The target is a histidine kinase/HSP90-like ATPase domain-containing protein from Helcococcus.

Target sequence: MDNIKIDLPSNPQYLQMLRLSTASIANKVGFDIDKVEDVKVVVSEIFTYLLPDNDRILVNFDLSEKGLSICFVRNKIEKEEGLNDANFEIKKQILLYLSDDLQLEDEKITVIINKE

Starting antibody Fv, numbered sequentially along each chain: VH: EVQLVESGGGLVQPGGSLRLSCAASGFTSSFKGAHWVRQAPGKGLEWVASIIRRNRKTYYADSVKGRFTISADTSKNTAYLQMNSLRAEDTAVYYCARVVIYEGSTVTLEYWGQGTLVTVSS VL: DIQMTQSPSSLSASVGDRVTITCRASQSIYYTLAWYQQKPGKAPKLLIYSASSLQSGVPSRFSGSRSGTDFTLTISSLQPEDFATYYCQQSLNIVFTFGQGTKVEIK

Folding the sequences together gives this model.
Amino acid sequence: MDNIKIDLPSNPQYLQMLRLSTASIANKVGFDIDKVEDVKVVVSEIFTYLLPDNDRILVNFDLSEKGLSICFVRNKIEKEEGLNDANFEIKKQILLYLSDDLQLEDEKITVIINKE
Amino acid sequence: EVQLVESGGGLVQPGGSLRLSCAASGFTSSFKGAHWVRQAPGKGLEWVASIIRRNRKTYYADSVKGRFTISADTSKNTAYLQMNSLRAEDTAVYYCARVVIYEGSTVTLEYWGQGTLVTVSS
Amino acid sequence: DIQMTQSPSSLSASVGDRVTITCRASQSIYYTLAWYQQKPGKAPKLLIYSASSLQSGVPSRFSGSRSGTDFTLTISSLQPEDFATYYCQQSLNIVFTFGQGTKVEIK
Repeated sequence: MDNIKIDLPSNPQYLQMLRLSTASIANKVGFDIDKVEDVKVVVSEIFTYLLPDNDRILVNFDLSEKGLSICFVRNKIEKEEGLNDANFEIKKQILLYLSDDLQLEDEKITVIINKE
Repeated sequence: EVQLVESGGGLVQPGGSLRLSCAASGFTSSFKGAHWVRQAPGKGLEWVASIIRRNRKTYYADSVKGRFTISADTSKNTAYLQMNSLRAEDTAVYYCARVVIYEGSTVTLEYWGQGTLVTVSS
Repeated sequence: DIQMTQSPSSLSASVGDRVTITCRASQSIYYTLAWYQQKPGKAPKLLIYSASSLQSGVPSRFSGSRSGTDFTLTISSLQPEDFATYYCQQSLNIVFTFGQGTKVEIK
């Protein structure tokens, strides 16, 4: 099981680097072209969600024969009525179609994408 | 060219059953989810059921919960709607639909079949 | 459930008229609203997604806008082929909800 960590400044200009790195990692796991595109969308949605509230974005990829586990480390969520939760609800719908599991914790977001 | 073709509609008595099929072709990738939307004669559109391909979770409108079952066979790129305990108010044209994911934006029902008519009548 | 209230239920207009159709959500759905056109005997056709994004191949006379929970579909210059019923649909979550529809008739 390989573990790959990518630590990025919280800045939109690094989104494409994350997408390309993600594509390379997904290929290494053996995902077909459709799954590679799905994983790229998943990381884009979560990265853009985290941009406003974080100084840095740390992404951990865990590669296994089952697939890919992607963990985004985030600042602890301070709940504000009708703002951050609502934005994530829209992204949750997209993630619902593209991932096998989504785990939300105070300090991290984890997405599981299986080979099948 | 993307196509969705519904089949299995017809005339059935109240309390009866029907199974609808939605065959998909022309997709370059597997579908993300399958959705059924119905339209009673002279009425509006009503969402009925959804299935997510990847995790196989299913969702139903309250009006059909417990009576209808959505399923999919990914090897045939086909979705099904099993309709049991049919009532007169289930009379409608049944459309199957597929979503497109607009990255950074939303999920939208973009592809629709031609519909298949289900008539529930004595 | 999120309810979508669409108005008017029907309208008549002449070719060249500006037509507006409104849809109100029972709670905030942000921009997650689509507009569909349906002609008699045909499946719905997507016109607008994300409240204001024009679907490929849809004429530029169609536009969508949002103000809070109020959404508007505008046809800037009505054409004979625009005779149809129009539906709004929320897509905030997988429980999709449609408005009741607006039938547009050409005088």

All structures and outcomes here are computed, not measured.

## Trial 1

VH I52R, VH Y59A and VL L92Y together are strongly disfavored by the calculation. In CDR-H2, I52 packs against target L96 and Y97; arginine hydrogen-bonds to target Q93 but gives up L96. VH K32 and H35 also lose their packing on target Y97, so disturbing this hydrophobic patch may be the cost. The other two mutations replace marginal contacts.

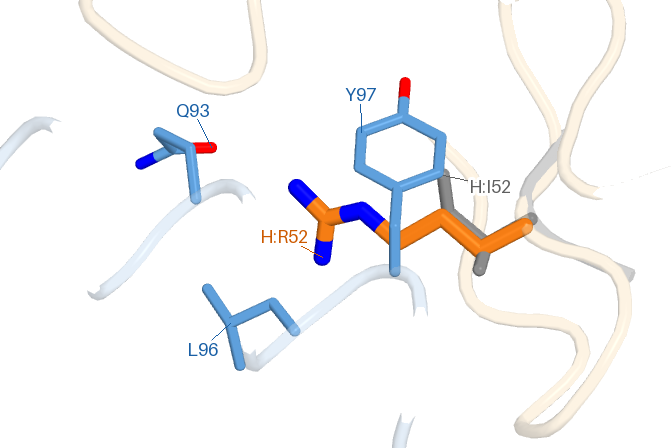
VH I52R with target Q93, L96 and Y97 (old side chain gray, new orange, target blue). Dashes in these pictures mark polar contacts in a single prediction; the discussion ignores those that don't recur across predictions.

## Trial 2

The calculation disfavors VH S29R, VH G104L and VL S91R. VH R29 forms salt bridges with target D34 and D38, VH L104 reaches target T48, and VL R91 hydrogen-bonds to target Y97. These gains don't explain the result, though partly burying two arginines could carry a desolvation penalty.

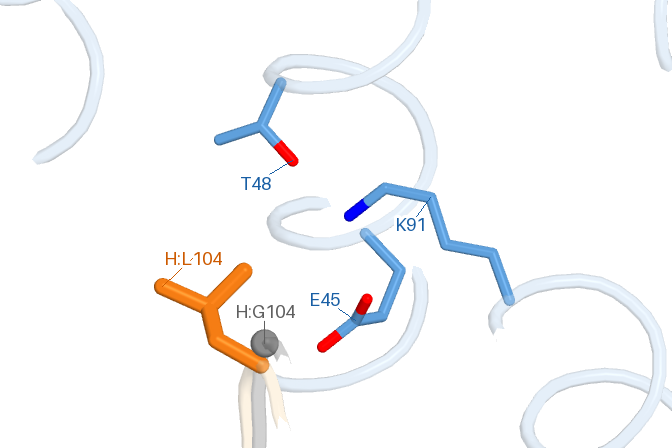
VH G104L with target E45, T48 and K91.

## Trial 3

VH I52L with VH V107S is favored, and this design becomes the current lead. Leucine keeps the packing on target L96 and Y97, while serine in CDR-H3 trades valine's nonpolar contacts for a hydrogen bond to target Q93, whose amide suits a hydroxyl partner. VH N55 also gains a hydrogen bond to the target L96 backbone. Either mutation could be responsible.

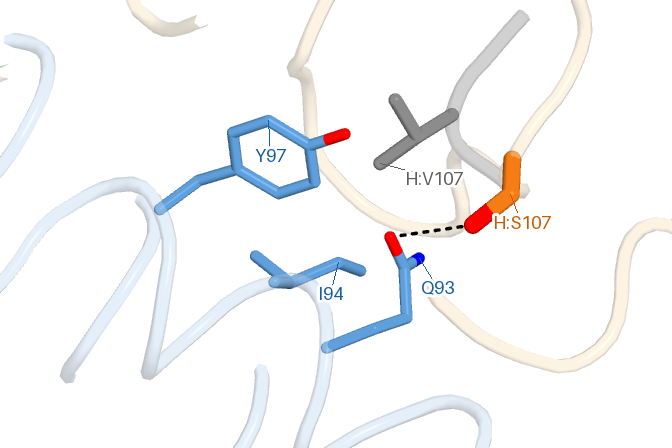
VH V107S with target Q93, I94 and Y97.

## Trial 4

Combining VH S30R, VH Y102I and VL L92Y is strongly disfavored. Both VH positions remain peripheral, and VL Y92 retains leucine's packing on target A86 and E89, adding a backbone hydrogen bond to Q93. The damage may be indirect, since VH K32 loses its salt bridge to target D34 and VH E103 its packing on target S44.

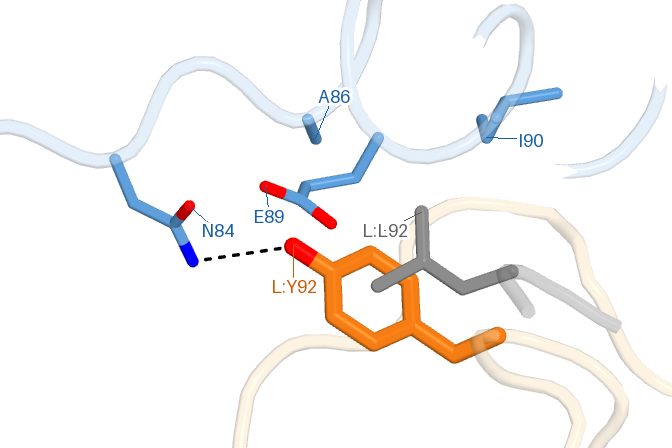
VL L92Y with target N84, A86, E89 and I90.

## Trial 5

The reversion VH L52I, paired with VL S28L, is disfavored. Isoleucine still touches target L96 and Y97, but VH N55 and VL I94 both lose contact with L96. Because VL position 28 makes no consistent target contact either way, I suspect leucine's shape fits VH position 52 better than a β-branched side chain does.

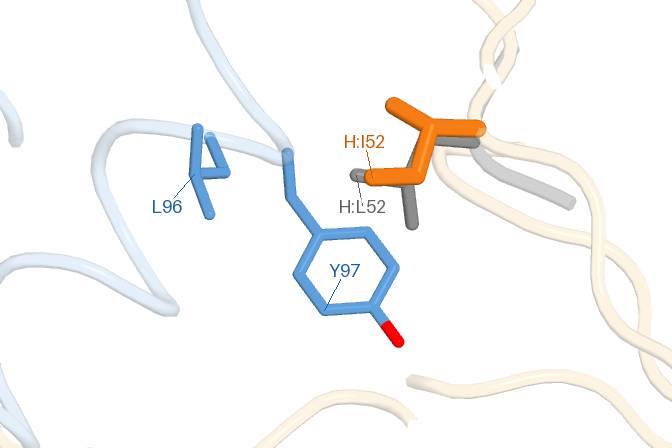
VH L52I with target L96 and Y97.

## Trial 6

VH G33E and VL Y30Q are heavily disfavored relative to the current lead. The glutamate presses against target Y97, and VH H35 loses its hydrogen bond to that tyrosine, suggesting crowding. In CDR-L1, glutamine keeps target A86 but drops I90, a nonpolar side chain that an aromatic ring probably covers better.

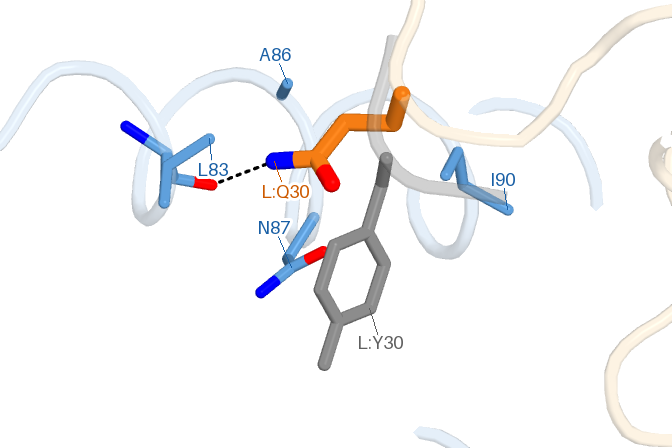
VL Y30Q with target L83, A86, N87 and I90.

## Trial 7

The calculation strongly disfavors VH S29T with VH V99L. Serine hydrogen-bonds to target D34, whereas threonine only grazes it. VH L99 still packs on target Y97, but VH K32 leaves that ring and VH R54 loses hold of target L98. Extra bulk at either mutated site may displace its neighbors.

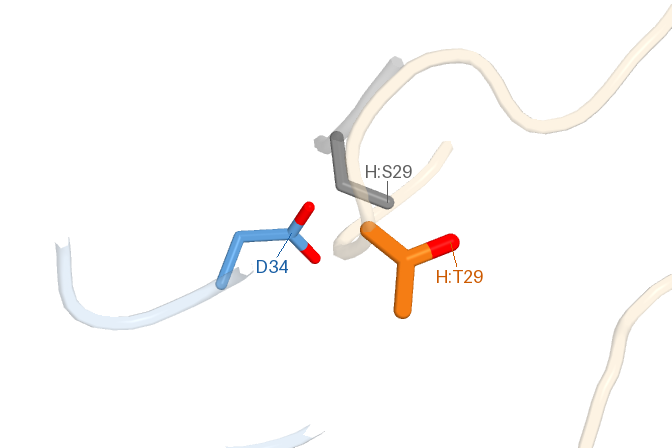
VH S29T with target D34.

## Trial 8

VH R54K, VL Y31T and VL I94M are strongly disfavored as a set. R54 forms salt bridges with target D38 and D100 and hydrogen-bonds to the L98 backbone. Lysine keeps none of this, perhaps because it lacks the guanidinium's spread of donors. VL T31 also slips from target I90, and VL M94 loses target L96, so the blame may be shared.

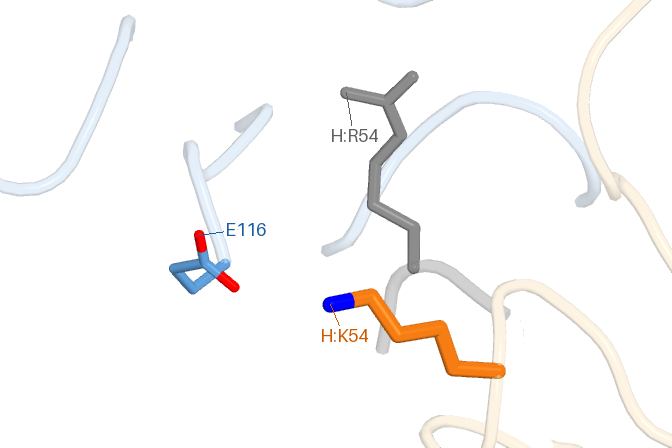
VH R54K with target E116, the old binder superposed on the new pose.

## Trial 9

VH N55S, I101V and E103P come out disfavored. Serine loses the hydrogen bond to the target L96 backbone, while valine preserves the packing on target I94, Y97 and L98. Proline looks the likeliest culprit: it removes glutamate's salt bridge to target R19 and hydrogen bond to S44, and constrains the CDR-H3 backbone.

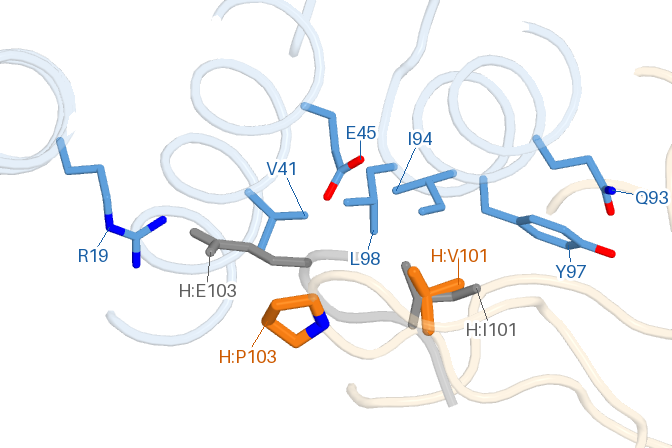
VH E103P and I101V with target R19, V41, E45, Q93, I94, Y97 and L98.

## Trial 10

With VH R53Y, R54N and V99I, the design is heavily disfavored. Position 53 loses its salt bridge to target E116. N54 finds hydrogen bonds to target K35 and the Y97 and L98 backbone, but cannot replace the salt bridges to D38 and D100. I99 still contacts target Y97, so removing positive charge from CDR-H2 is a plausible cause.

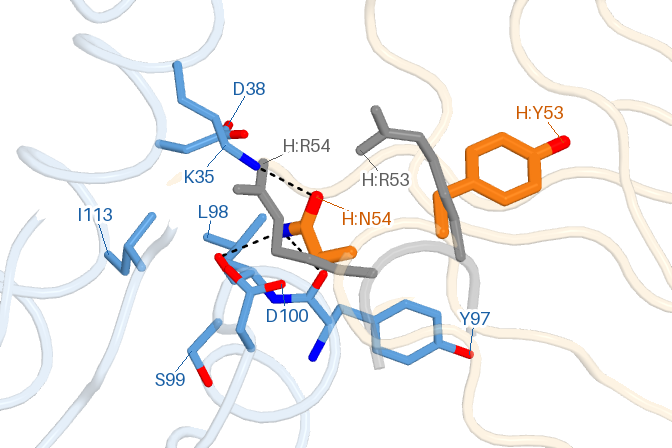
VH R54N and R53Y with target K35, D38, Y97, L98, S99, D100 and I113.

## Trial 11

The calculation favors VH N55S, G104Y and T106G, and all three are carried into the current lead. Tyrosine keeps glycine's backbone hydrogen bond to target E45 and adds packing along the helix at S44, E45 and T48. G106 makes little contact but may let CDR-H3 settle, as VH S107 and VL L92 gain backbone hydrogen bonds to target Q93. VH S55 again gives up target L96 while staying against D100. No single mutation can be credited.

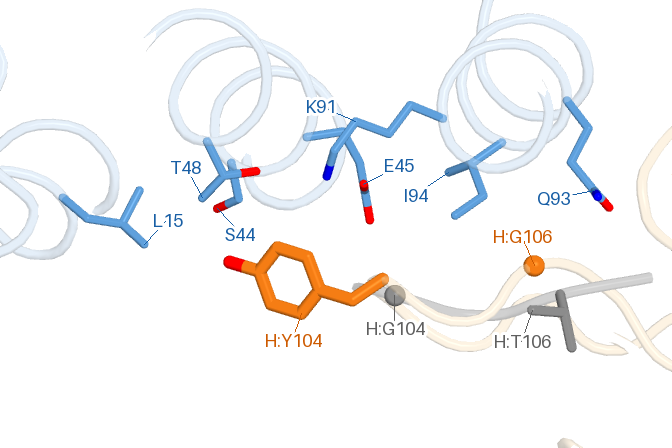
VH G104Y and T106G with target L15, S44, E45, T48, K91, Q93 and I94.

## Trial 12

VH I101V with VH S105L is neither favored nor disfavored, so the current lead stands. Valine covers target I94 and Y97 as isoleucine does, and position 105 only brushes target I90 and I94 with either side chain. Both sites seem to have some latitude.

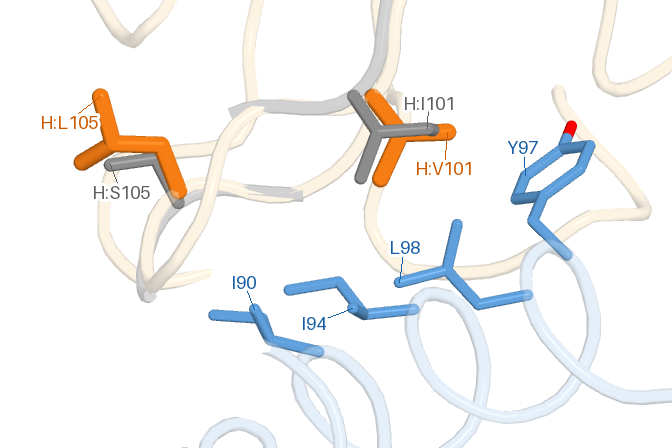
VH I101V and S105L with target I90, I94, Y97 and L98.

## Trial 13

VH K32M, VH Y104V and VL L92G are strongly disfavored. The complex cannot be modelled reliably, so the new contacts are unknown. The mutations remove the charge that pairs with target D38, the ring lying along S44, E45 and T48, and the leucine covering A86, E89 and I90. Weakening these separate sites at once may be too much.

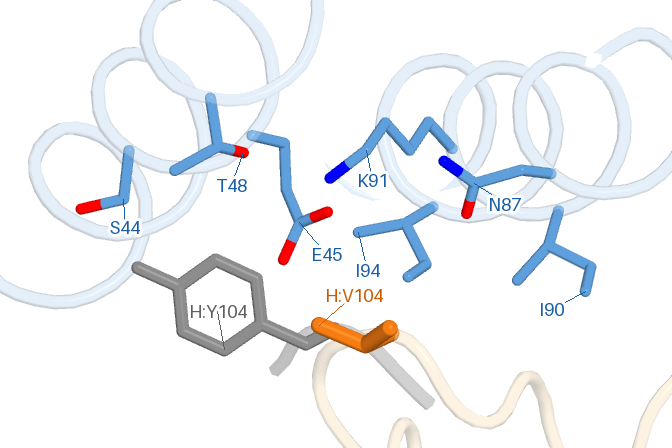
VH Y104V with target S44, E45, T48, N87, I90, K91 and I94.

## Trial 14

The calculation disfavors VH S105L, VL L92I and VL I94S. VH L105 remains peripheral, as in trial 12, which points toward CDR-L3. There, I92 loses leucine's packing and backbone hydrogen bond to target Q93, and S94 is probably too small and polar to cover target Q93 and Y97.

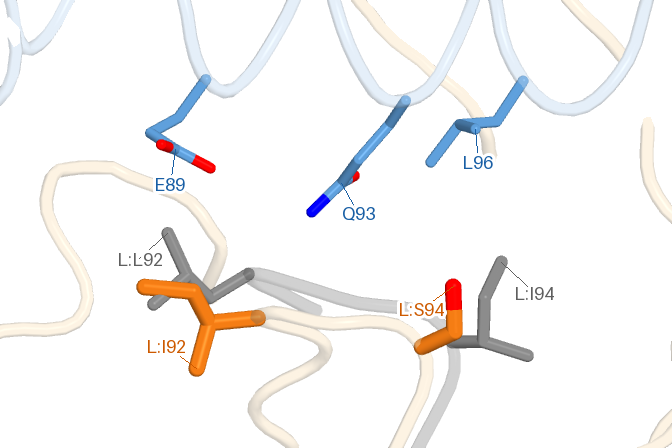
VL L92I and I94S with target E89, Q93 and L96, the old binder superposed on the new pose.

## What the target wants

The best design comes from trial 11 and carries VH I52L, N55S, G104Y, T106G and V107S. The calculation strongly favors it over the start, and its interface is confidently predicted.

Final sequence: VH: EVQLVESGGGLVQPGGSLRLSCAASGFTSSFKGAHWVRQAPGKGLEWVASILRRSRKTYYADSVKGRFTISADTSKNTAYLQMNSLRAEDTAVYYCARVVIYEYSGSTLEYWGQGTLVTVSS VL: DIQMTQSPSSLSASVGDRVTITCRASQSIYYTLAWYQQKPGKAPKLLIYSASSLQSGVPSRFSGSRSGTDFTLTISSLQPEDFATYYCQQSLNIVFTFGQGTKVEIK

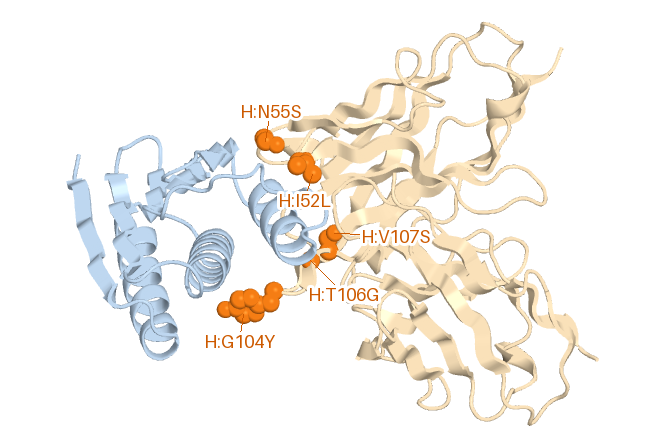
The final complex, with the target pale blue, the binder pale orange and mutated side chains as orange spheres.

The predictions favor close, mostly nonpolar packing on the target helix from A86 to L98. Target Y97 is central, surrounded by VH L52, V99 and I101 (or valine) and VL I94, and hydrogen-bonded by VH H35. Target I90 is covered by VL Y30, Y31, T32 and L92, while target Q93 takes hydrogen bonds from the small, polar VH S107 and the CDR-L3 backbone.

Around this core, the favored designs pair VH K32 with target D38, VH R54 with target D100, and VH E103 with target R19. The best also lays an aromatic ring, VH Y104, along target S44, E45 and T48.

Although most evidence comes from combined mutations, the predictions argue against adding charge or bulk beside target Y97, removing those salt bridges, replacing VH R54 even with lysine, and trimming the VL side chains that cover the helix.